# Editing an antibody against an integron cassette protein

The target is the integron cassette protein VCH-CASS1 chain domain-containing protein from Paenibacillus.

Target sequence: MIVLTNSDQMREYLRGVLARAGHHAQNVEACIMALFGGVIAYKDKGTHLEVKEHDGDMKNVLRAQIKGKRYAFTYNHDGQCIEMREDSTRGSVKVSFDDNWTLSRIRTLFASL

Starting antibody Fv, numbered sequentially along each chain: VH: QVQLQESGPGLVKPSETLSLTCTVSGFSVSSYENHWVRQAPGKGLEWLGVIDKDRVPLYNTPFTSRLTISVDTSKNQFSLKLSSVTAADTAVYYCARDVALYIDHWGQGTLVTVSS VL: EIVLTQSPDFQSVTPKEKVTITCRASQSAGSLLHWYQQKPDQSPKLLIKHISELYSGIPSRFSGSGSGTDFTLTINSLEAEDAATYYCQQLLKVPFTFGQGTKLEIK

Here is the predicted structure of the unmutated complex.
């Protein structure tokens, strides 16, 4: 896992995720922007976002702490959705997101955690 | 006290538009997501659609061409219009409030019969 | 579409028995799986939200469990007033489907 400690790292991560979604996950592009904004707005103060790496490259796995609990966000290619899992990518699916998730509904999810 | 109350005609002719209003009290209609659900006599619950806090509706697939859900914040109401009705649309219609991705309160329901 | 299949469709039960109702989803419903009780000629009433969280005012004899695609509603000591139809619903993926219902009757 790579710790995102500054805005340039966050920019690189988000741009990479959006570029990959544009090629093979177009049904979740709006969700990616809304979820990234939601994670930043609701993550616990003083904690950092973590991203999975493979061979030095950032992957489509983000971890954050929200209200004392850790969550992992990962793309499920077969389900064509972004999964929010408890603790890690091996945790149970709490929520999965696709294009039918409105901004309002995503805000409600984060506010209710 | 949170309350939802459905109102509208109990009888609608085939091919016409079914129009219902849900009047809410104890909360602002614009502060929550609000659903329409129906139940044909002797049958289970069928989700029709929802309207979110930004007034963006989502509809159950079979209804996308016939169903409109809208909000009137000045009257604290949200509404359902279902066009081109048939006898298959005979049901009790419920409005319901979504708080935090669960429905916590339901209206009493209103029976709408589609008959010549 | 996430199809929710409840089991059994109908059950006749003796008071004070433990009753188990299952809800199986055709794909993961995450944690956005809820249970409702509907008595004859009444509106549905929320029992359990988010799989296992007992709603305010609901008796502790009701409990929920499960994850992913398999969910269970349990009534630990059935009372006569629990005769009703029970529905699961998922609020994860549009359309926000209900199970077909499970009717409980008292012997």
């Amino acid at each position: 896992m790579i710790v995102l400690t500054n805005s340039d790292q966050m920019r690189e991560y988000l741009r990479g995720v959006l570029a990959r979604a544009g090629h093979h996950a177009q049904n979740v592009e709006a969700c990616i922007m809304a979820l990234f904004g939601g994670v930043i707005a609701y993550k616990d103060k003083g904690t950092h976002l973590e991203v999975k790496e493979h061979d030095g490259d950032m992957k489509n796995v983000l971890r954050a702490q929200i209200k004392g609990k850790r969550y992992a966000f990962t793309y499920n290619h077969d389900g064509q959705c972004i999964e929010m899992r408890e603790d890690s990518t091996r945790g149970s699916v709490k929520v999965s997101f696709d294009d039918n998730w409105t901004l309002s509904r995503i805000r409600t999810l984060f506010a209710s955690l | 006290q949170v309350q939802l109350q459905e109102s509208g005609p109990g009888l609608v002719k085939p091919s016409e538009t079914l129009s219902l209003t849900c009047t809410v009290s104890g909360f602002s209609v614009s502060s929550y997501e609000n659903h329409w659900v129906r139940q044909a006599p002797g049958k289970g619950l069928e989700w029709l659609g929802v309207i979110d806090k930004d007034r963006v509706p989502l509809y159950n697939t079979p209804f996308t061409s016939r169903l409109t859900i809208s909000v009137d914040t000045s009257k604290n109401q949200f509404s359902l219009k279902l066009s081109s009705v048939t006898a298959a649309d005979t049901a009790v219609y419920y409005c319901a409030r979504d708080v935090a991705l669960y429905i916590d309160h339901w209206g009493q329901g209103t029976l709408v019969t589609v008959s010549s | 579409e996430i199809v929710l299949t409840q089991s059994p469709d109908f059950q006749s039960v003796t008071p004070k028995e433990k009753v188990t109702i299952t809800c199986r989803a055709s794909q993961s419903a995450g944690s956005l799986l809820h249970w409702y009780q509907q008595k004859p000629d009444q509106s549905p009433k929320l029992l359990i939200k988010h799989i296992s969280e007992l709603y305010s005012g609901i008796p502790s004899r009701f409990s929920g469990s499960g994850s992913g695609t398999d969910f269970t509603l349990t009534i630990n000591s059935l009372e006569a007033e629990d005769a009703a139809t029970y529905y699961c619903q998922q609020l994860l993926k549009v359309p926000f489907t209900f199970g077909q219902g499970t009717k409980l009757e008292i012997k």

Every structure and outcome here is a computed prediction, not a laboratory measurement.

## Mutant 1

Problem: Do heavy-chain L58Q and light-chain L54Q strengthen predicted binding?

Solution: Yes, predicted binding strengthens, and this mutant becomes the template, the design on which further edits are made. In CDR-H2, heavy-chain L58 only grazes target N100 and T102, whereas glutamine's amide hydrogen-bonds to the N100 backbone. Light-chain position 54 has no lasting contact either way, and light-chain V94 loses its packing against target N100. The new bond plausibly helps, but the edits are not tested separately.

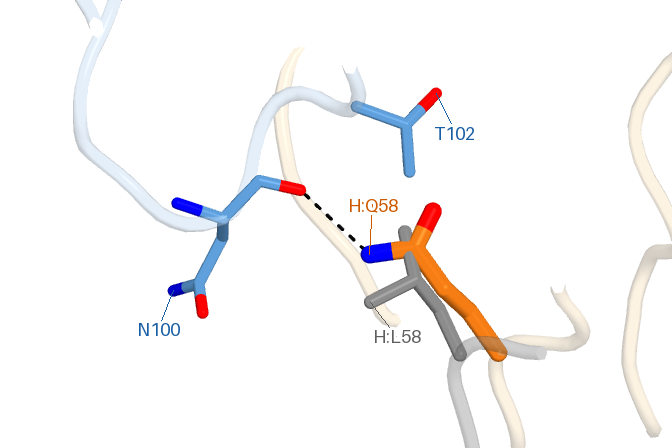
Heavy-chain L58Q beside target N100 and T102, with the old side chain gray, the new one orange and target residues blue. The close-ups each come from a single predicted structure, whose polar contacts are dashed; the description keeps to bonds found in a majority of the models.

## Mutant 2

Problem: Is heavy-chain E33W harmful or helpful to the modelled complex?

Solution: Very harmful, by prediction. In the template, this CDR-H1 glutamate forms a salt bridge with target R105. With tryptophan, the antibody cannot be placed reliably. A bulky, uncharged ring probably fits this polar spot poorly.

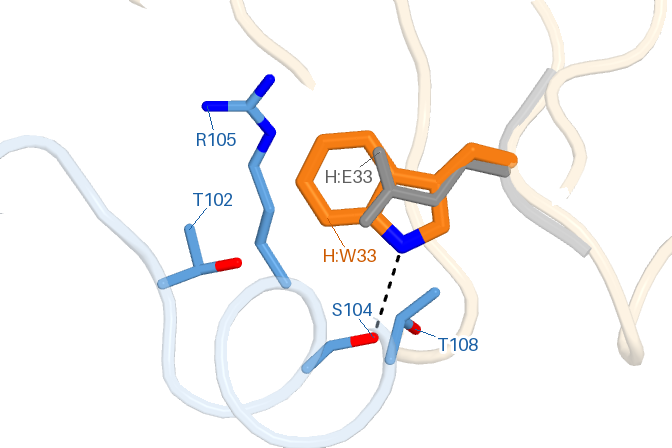
Heavy-chain E33W with target T102, S104, R105 and T108.

## Mutant 3

Problem: Would heavy-chain E33Q with heavy-chain D52H make a stronger or weaker candidate?

Solution: Much weaker, the prediction suggests. The edits remove the acid that pairs with target R105 and the CDR-H2 acid that hydrogen-bonds to target T102 and rests against S104. No dependable arrangement emerges. Losing negative charge beside an arginine may matter, though neither edit can be blamed alone.

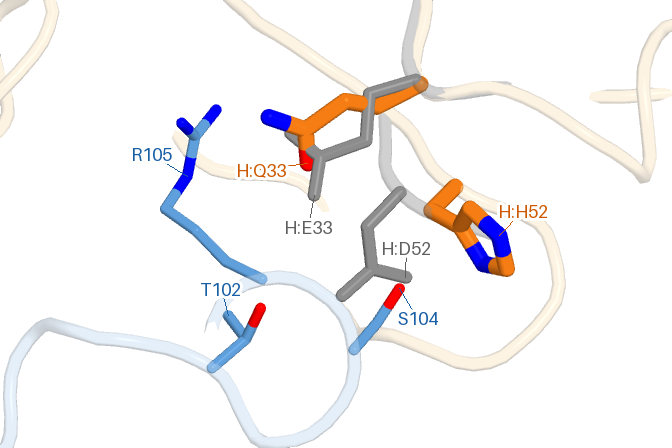
Heavy-chain E33Q and D52H, laid onto the template's pose, near target T102, S104 and R105.

## Mutant 4

Problem: Is a mutant with heavy-chain L101W and light-chain L92Y expected to keep, gain or lose binding?

Solution: It is expected to lose a great deal. Heavy-chain L101, in CDR-H3, nestles among target W101, R105, T108 and L109. Light-chain L92, in CDR-L3, lies against target V95 and S96, and its backbone hydrogen-bonds to target W101. The mutant has no trustworthy placement, perhaps because aromatic rings overfill one or both sites.

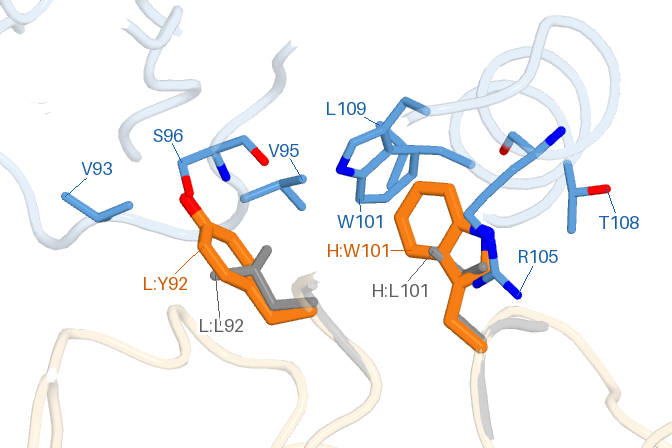
Heavy-chain L101W and light-chain L92Y, laid onto the template's pose, near target V95, S96, W101, R105, T108 and L109.

## Mutant 5

Problem: Do heavy-chain A100R and light-chain L92I strengthen predicted binding?

Solution: No, it stays about the same, so the template stands. In CDR-H3, alanine skims target T108 and S112, while the longer arginine packs against S112 without evident benefit. Isoleucine, similar to leucine in size and greasiness, preserves the contacts with target V95, S96 and W101.

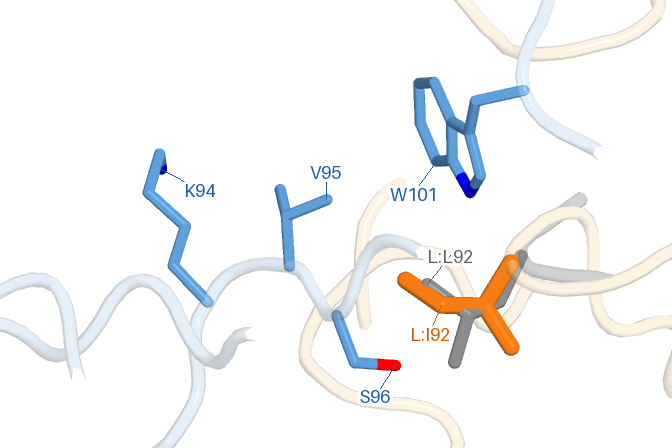
Light-chain L92I with target K94, V95, S96 and W101.

## Mutant 6

Problem: Are heavy-chain D52H and light-chain S31W harmful or helpful to the modelled complex?

Solution: Neither; they are roughly neutral and are not kept. Histidine leans on target T102, giving up aspartate's hydrogen bond there and its S104 packing. In CDR-L1, tryptophan loses serine's side-chain bond to the target K94 backbone, but retains the backbone-to-backbone bond and packing, and reaches target L109.

Nearby, heavy-chain K53 settles against target S104, and heavy-chain E33 trades its salt bridge for a hydrogen bond to S104. That bridge therefore seems replaceable. Tolerance of D52H here also casts suspicion on E33Q in mutant 3.

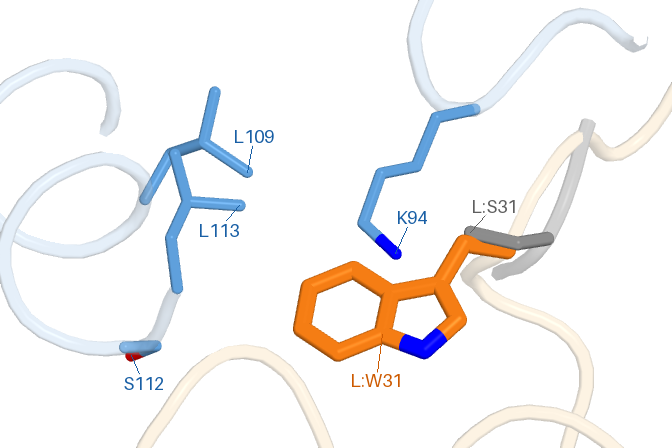
Light-chain S31W with target K94, L109, S112 and L113.

## Mutant 7

Problem: Would heavy-chain P57T make a stronger or weaker candidate?

Solution: Stronger, by prediction, and it becomes the template. Neither residue at this CDR-H2 position makes a steady contact with the target, so contacts do not explain the gain. Replacing rigid proline might let the loop settle more favorably.

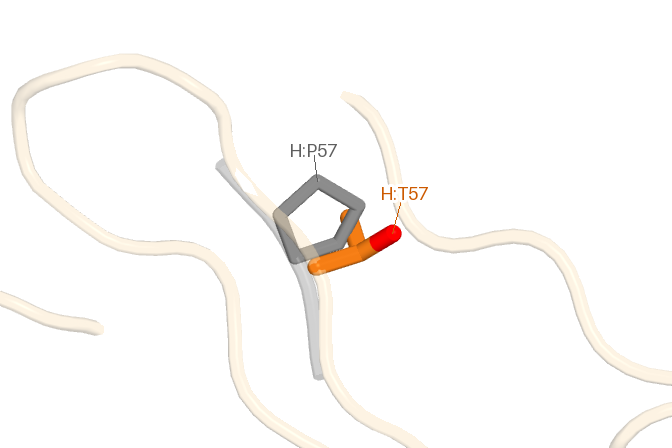
Heavy-chain P57T, with no target residue near enough to draw.

## Mutant 8

Problem: Is the heavy-chain S31D mutant expected to keep, gain or lose binding?

Solution: It is expected to keep it, and the template is unchanged. This CDR-H1 position does not engage the target as serine or aspartate, so the added charge presumably finds no partner.

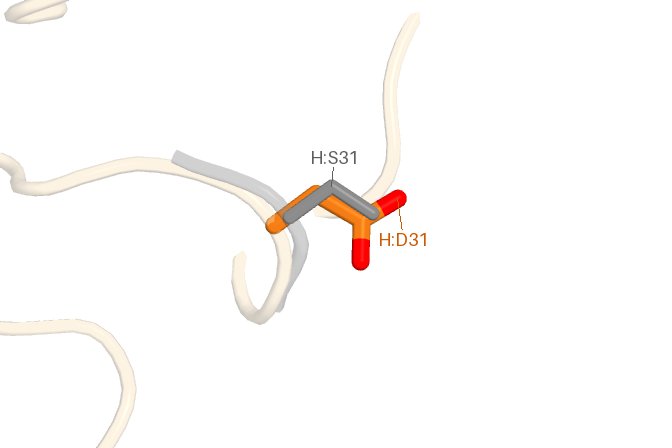
Heavy-chain S31D, with no target residue within drawing range.

## Mutant 9

Problem: Do heavy-chain K53Q and light-chain F96R strengthen predicted binding?

Solution: No, predicted binding weakens. In CDR-H2, lysine's hydrogen bond to target T108 gives way to glutamine bonding and packing with target S104, which heavy-chain D52 no longer rests against. In CDR-L3, the phenylalanine lying against target R105 becomes an arginine, bringing positive charges close together. Repulsion is a likely cost, though the lost T108 bond may contribute.

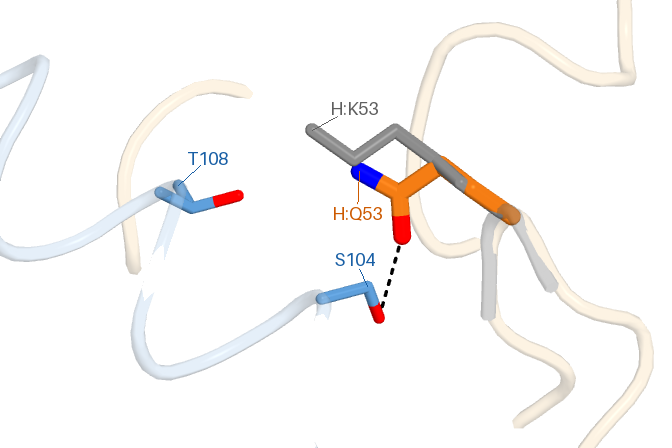
Heavy-chain K53Q with target S104 and T108.

## Mutant 10

Problem: Are heavy-chain L101V and light-chain S31G harmful or helpful to the modelled complex?

Solution: Severely harmful, leaving no reliably predicted arrangement. Valine may be too short to fill leucine's place among target W101, R105, T108 and L109. Glycine removes the hydroxyl that bonds to the target K94 backbone and may loosen CDR-L1. Either edit, or both, could be responsible.

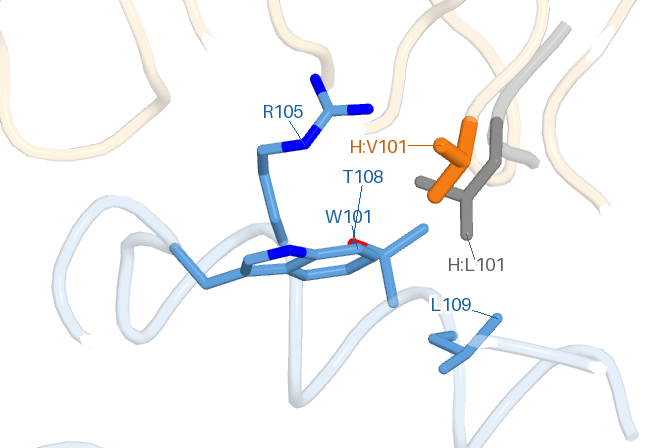
Heavy-chain L101V with target W101, R105, T108 and L109.

## Mutant 11

Problem: Would heavy-chain V99P make a stronger or weaker candidate?

Solution: Neither; it is predicted to be equivalent, and the template stands. Valine and proline both merely brush target T108. CDR-H3 apparently accommodates proline's restricted backbone here.

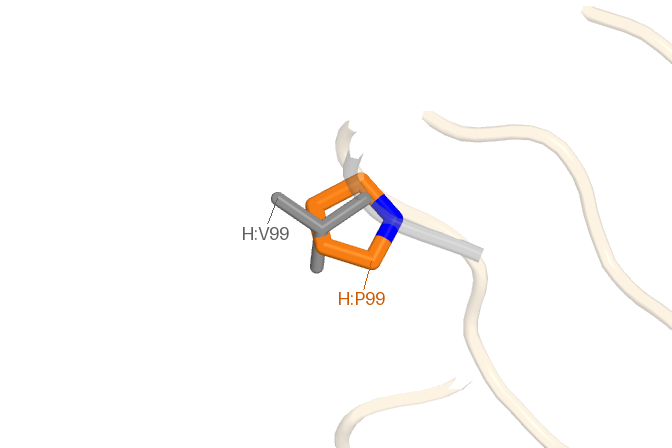
Heavy-chain V99P, with no target residue close enough to show.

## Mutant 12

Problem: Is the heavy-chain D98E mutant expected to keep, gain or lose binding?

Solution: It is expected to keep it, and the edit is not adopted. In the template, this CDR-H3 aspartate forms a salt bridge with target R105, which the longer glutamate hardly touches. Heavy-chain E33 also swaps its R105 bridge for a hydrogen bond to target S104. That bond may compensate, but the contacts do not fully explain the tolerance.

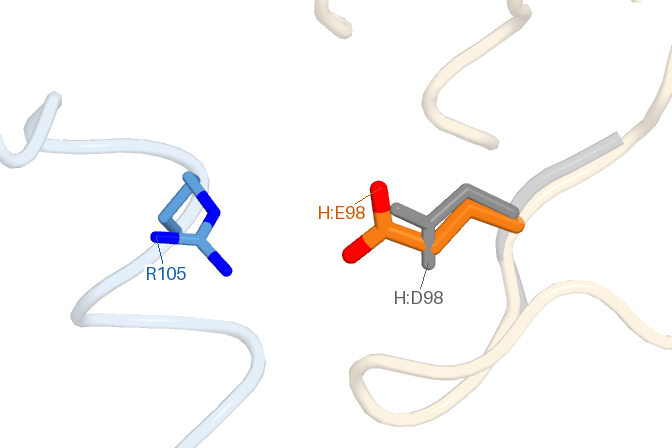
Heavy-chain D98E with target R105.

## Mutant 13

Problem: Does light-chain S31Q strengthen predicted binding?

Solution: No, it stays about the same, and serine remains. Glutamine preserves the backbone pairing and packing with target K94, and replaces serine's side-chain bond with hydrogen bonds to target E86 and K94. Such bonds may gain little over those the same groups make with water.

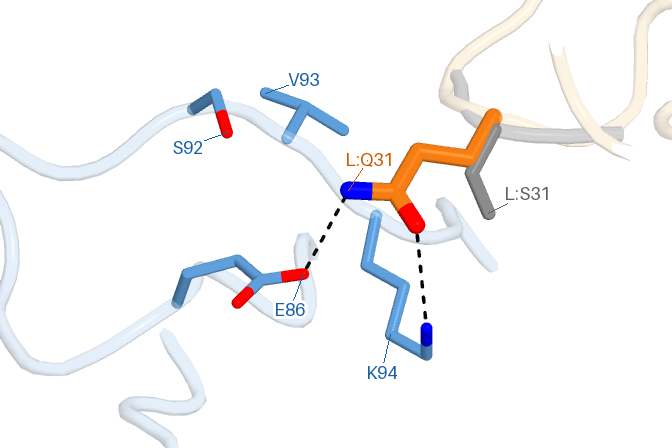
Light-chain S31Q with target E86, S92, V93 and K94.

## Mutant 14

Problem: Are light-chain S31Q and L92Y together harmful or helpful to the modelled complex?

Solution: Very harmful, with no credible predicted placement. Since S31Q alone is neutral, L92Y is the likely cause. Tyrosine's long, rigid ring probably cannot fit against target V95 and S96 while preserving the backbone bond to target W101. It could also account for mutant 4, leaving the effect of heavy-chain L101W unresolved.

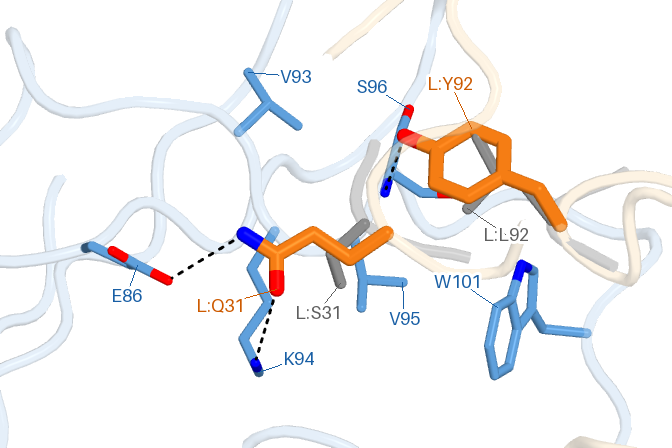
Light-chain L92Y and S31Q with target E86, V93, K94, V95, S96 and W101.

## Mutant 15

Problem: Would heavy-chain Q58L with light-chain L92Q make a stronger or weaker candidate?

Solution: Neither; the prediction is about equal, so the template stays. Restoring heavy-chain L58 forfeits the hydrogen bond to the target N100 backbone. Light-chain Q92 keeps leucine's contacts and adds a bond to the target S96 backbone, while light-chain L32 gains packing against target V95. A loss and a gain may be cancelling.

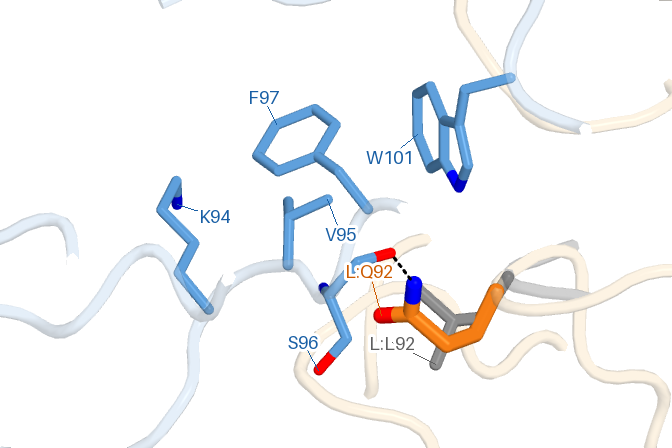
Light-chain L92Q with target K94, V95, S96, F97 and W101.

## Mutant 16

Problem: Is the light-chain F96G mutant expected to keep, gain or lose binding?

Solution: It is expected to lose binding by a large margin. Phenylalanine presses against target R105, whereas glycine has no lasting contact. An aromatic face suits arginine's flat, positive end, and removing it probably leaves a gap and a floppier loop.

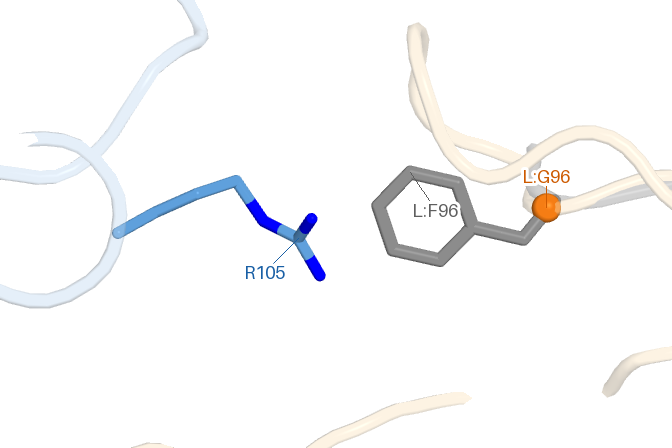
Light-chain F96G with target R105.

## Mutant 17

Problem: Do heavy-chain V99P and light-chain L92Q strengthen predicted binding?

Solution: Yes, predicted binding strengthens, and both enter the template. Proline still only brushes target T108. Light-chain Q92 bonds to the target S96 backbone and keeps the S96 packing and W101 bond, while light-chain L32 takes over packing against target V95. Heavy-chain Q58 gains a hydrogen bond to target R105 as light-chain L91 loses its backbone bond there, and heavy-chain L101 stops packing against target T108.

Because V99P alone is neutral, L92Q probably drives the gain when heavy-chain Q58 is present, though proline may cooperate.

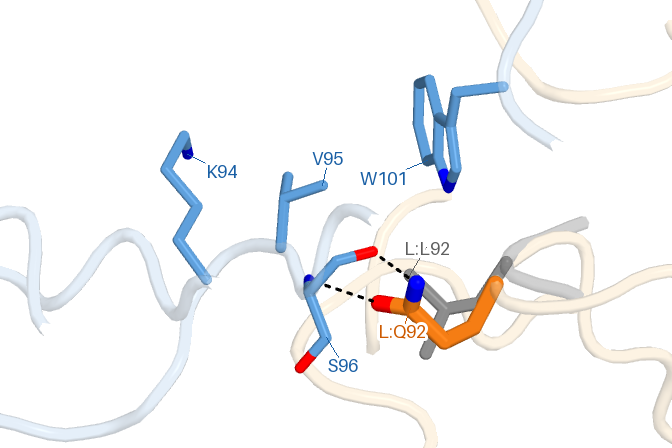
Light-chain L92Q with target K94, V95, S96 and W101.

## Mutant 18

Problem: Are heavy-chain K53I and P99S harmful or helpful to the modelled complex?

Solution: Harmful, by prediction, so neither is kept. Isoleucine rests against target S104 but cannot supply lysine's hydrogen bond to target T108. Serine, like proline, scarcely meets T108, while heavy-chain L101 regains packing there. As in mutant 9, losing the lysine accompanies a decline, but a second edit again clouds the cause.

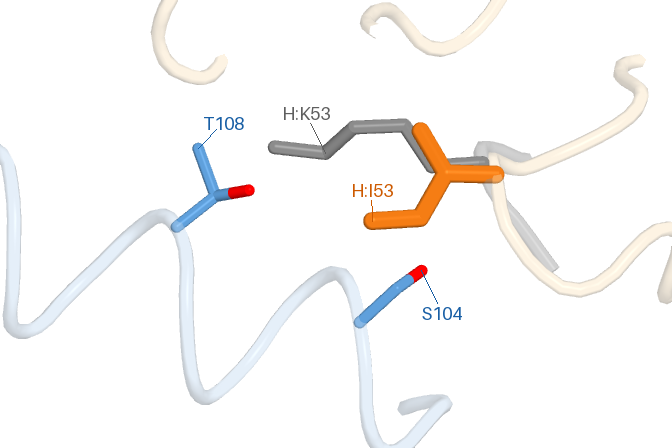
Heavy-chain K53I with target S104 and T108.

## What this target wants from a binder

The best design is mutant 17, predicted to be far better than the start, with a confidently modelled interface. It carries heavy-chain P57T, L58Q and V99P, and light-chain L54Q and L92Q.

Final sequence: VH: QVQLQESGPGLVKPSETLSLTCTVSGFSVSSYENHWVRQAPGKGLEWLGVIDKDRVTQYNTPFTSRLTISVDTSKNQFSLKLSSVTAADTAVYYCARDPALYIDHWGQGTLVTVSS VL: EIVLTQSPDFQSVTPKEKVTITCRASQSAGSLLHWYQQKPDQSPKLLIKHISEQYSGIPSRFSGSGSGTDFTLTINSLEAEDAATYYCQQLQKVPFTFGQGTKLEIK

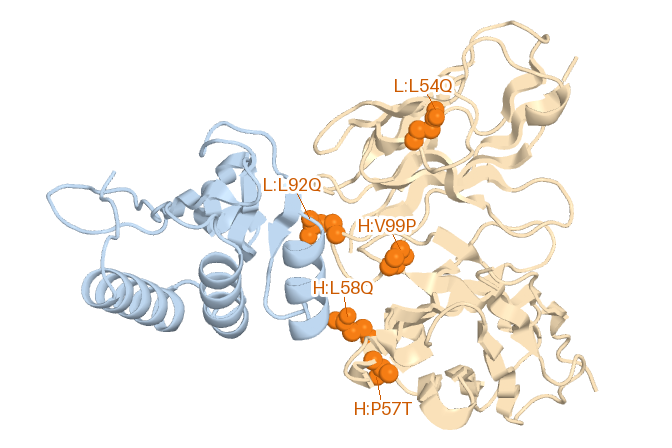
The whole final complex, with the target pale blue, the antibody pale orange and side chains that differ from the start as orange spheres.

The predictions favor surrounding R105, on the target's helix, with an aromatic ring at light-chain 96, glutamate at heavy-chain 33 and leucine at heavy-chain 101, which also covers target W101 and L109. The glutamate seems useful whether it pairs with target R105 or bonds to S104. Lysine at heavy-chain 53, bonding to target T108, also appears preferred, although neither it nor the leucine is tested alone.

Along the target's neighboring strand and loop, the predictions favor hydrogen bonds to backbone: glutamine at light-chain 92 for target S96, and glutamine at heavy-chain 58 for target N100. Light-chain L32 adds hydrophobic cover for target V95 and W101. Light-chain 31 pairs with target K94 through its own backbone and accepts serine, glutamine or tryptophan. Threonine is favored over proline at heavy-chain 57 despite making no steady contact.

The predictions argue most clearly against tryptophan at heavy-chain 33, tyrosine at light-chain 92 and glycine at light-chain 96. Paired edits also suggest avoiding a positive charge at light-chain 96, neutralizing heavy-chain E33, or shrinking heavy-chain L101 and light-chain S31 together.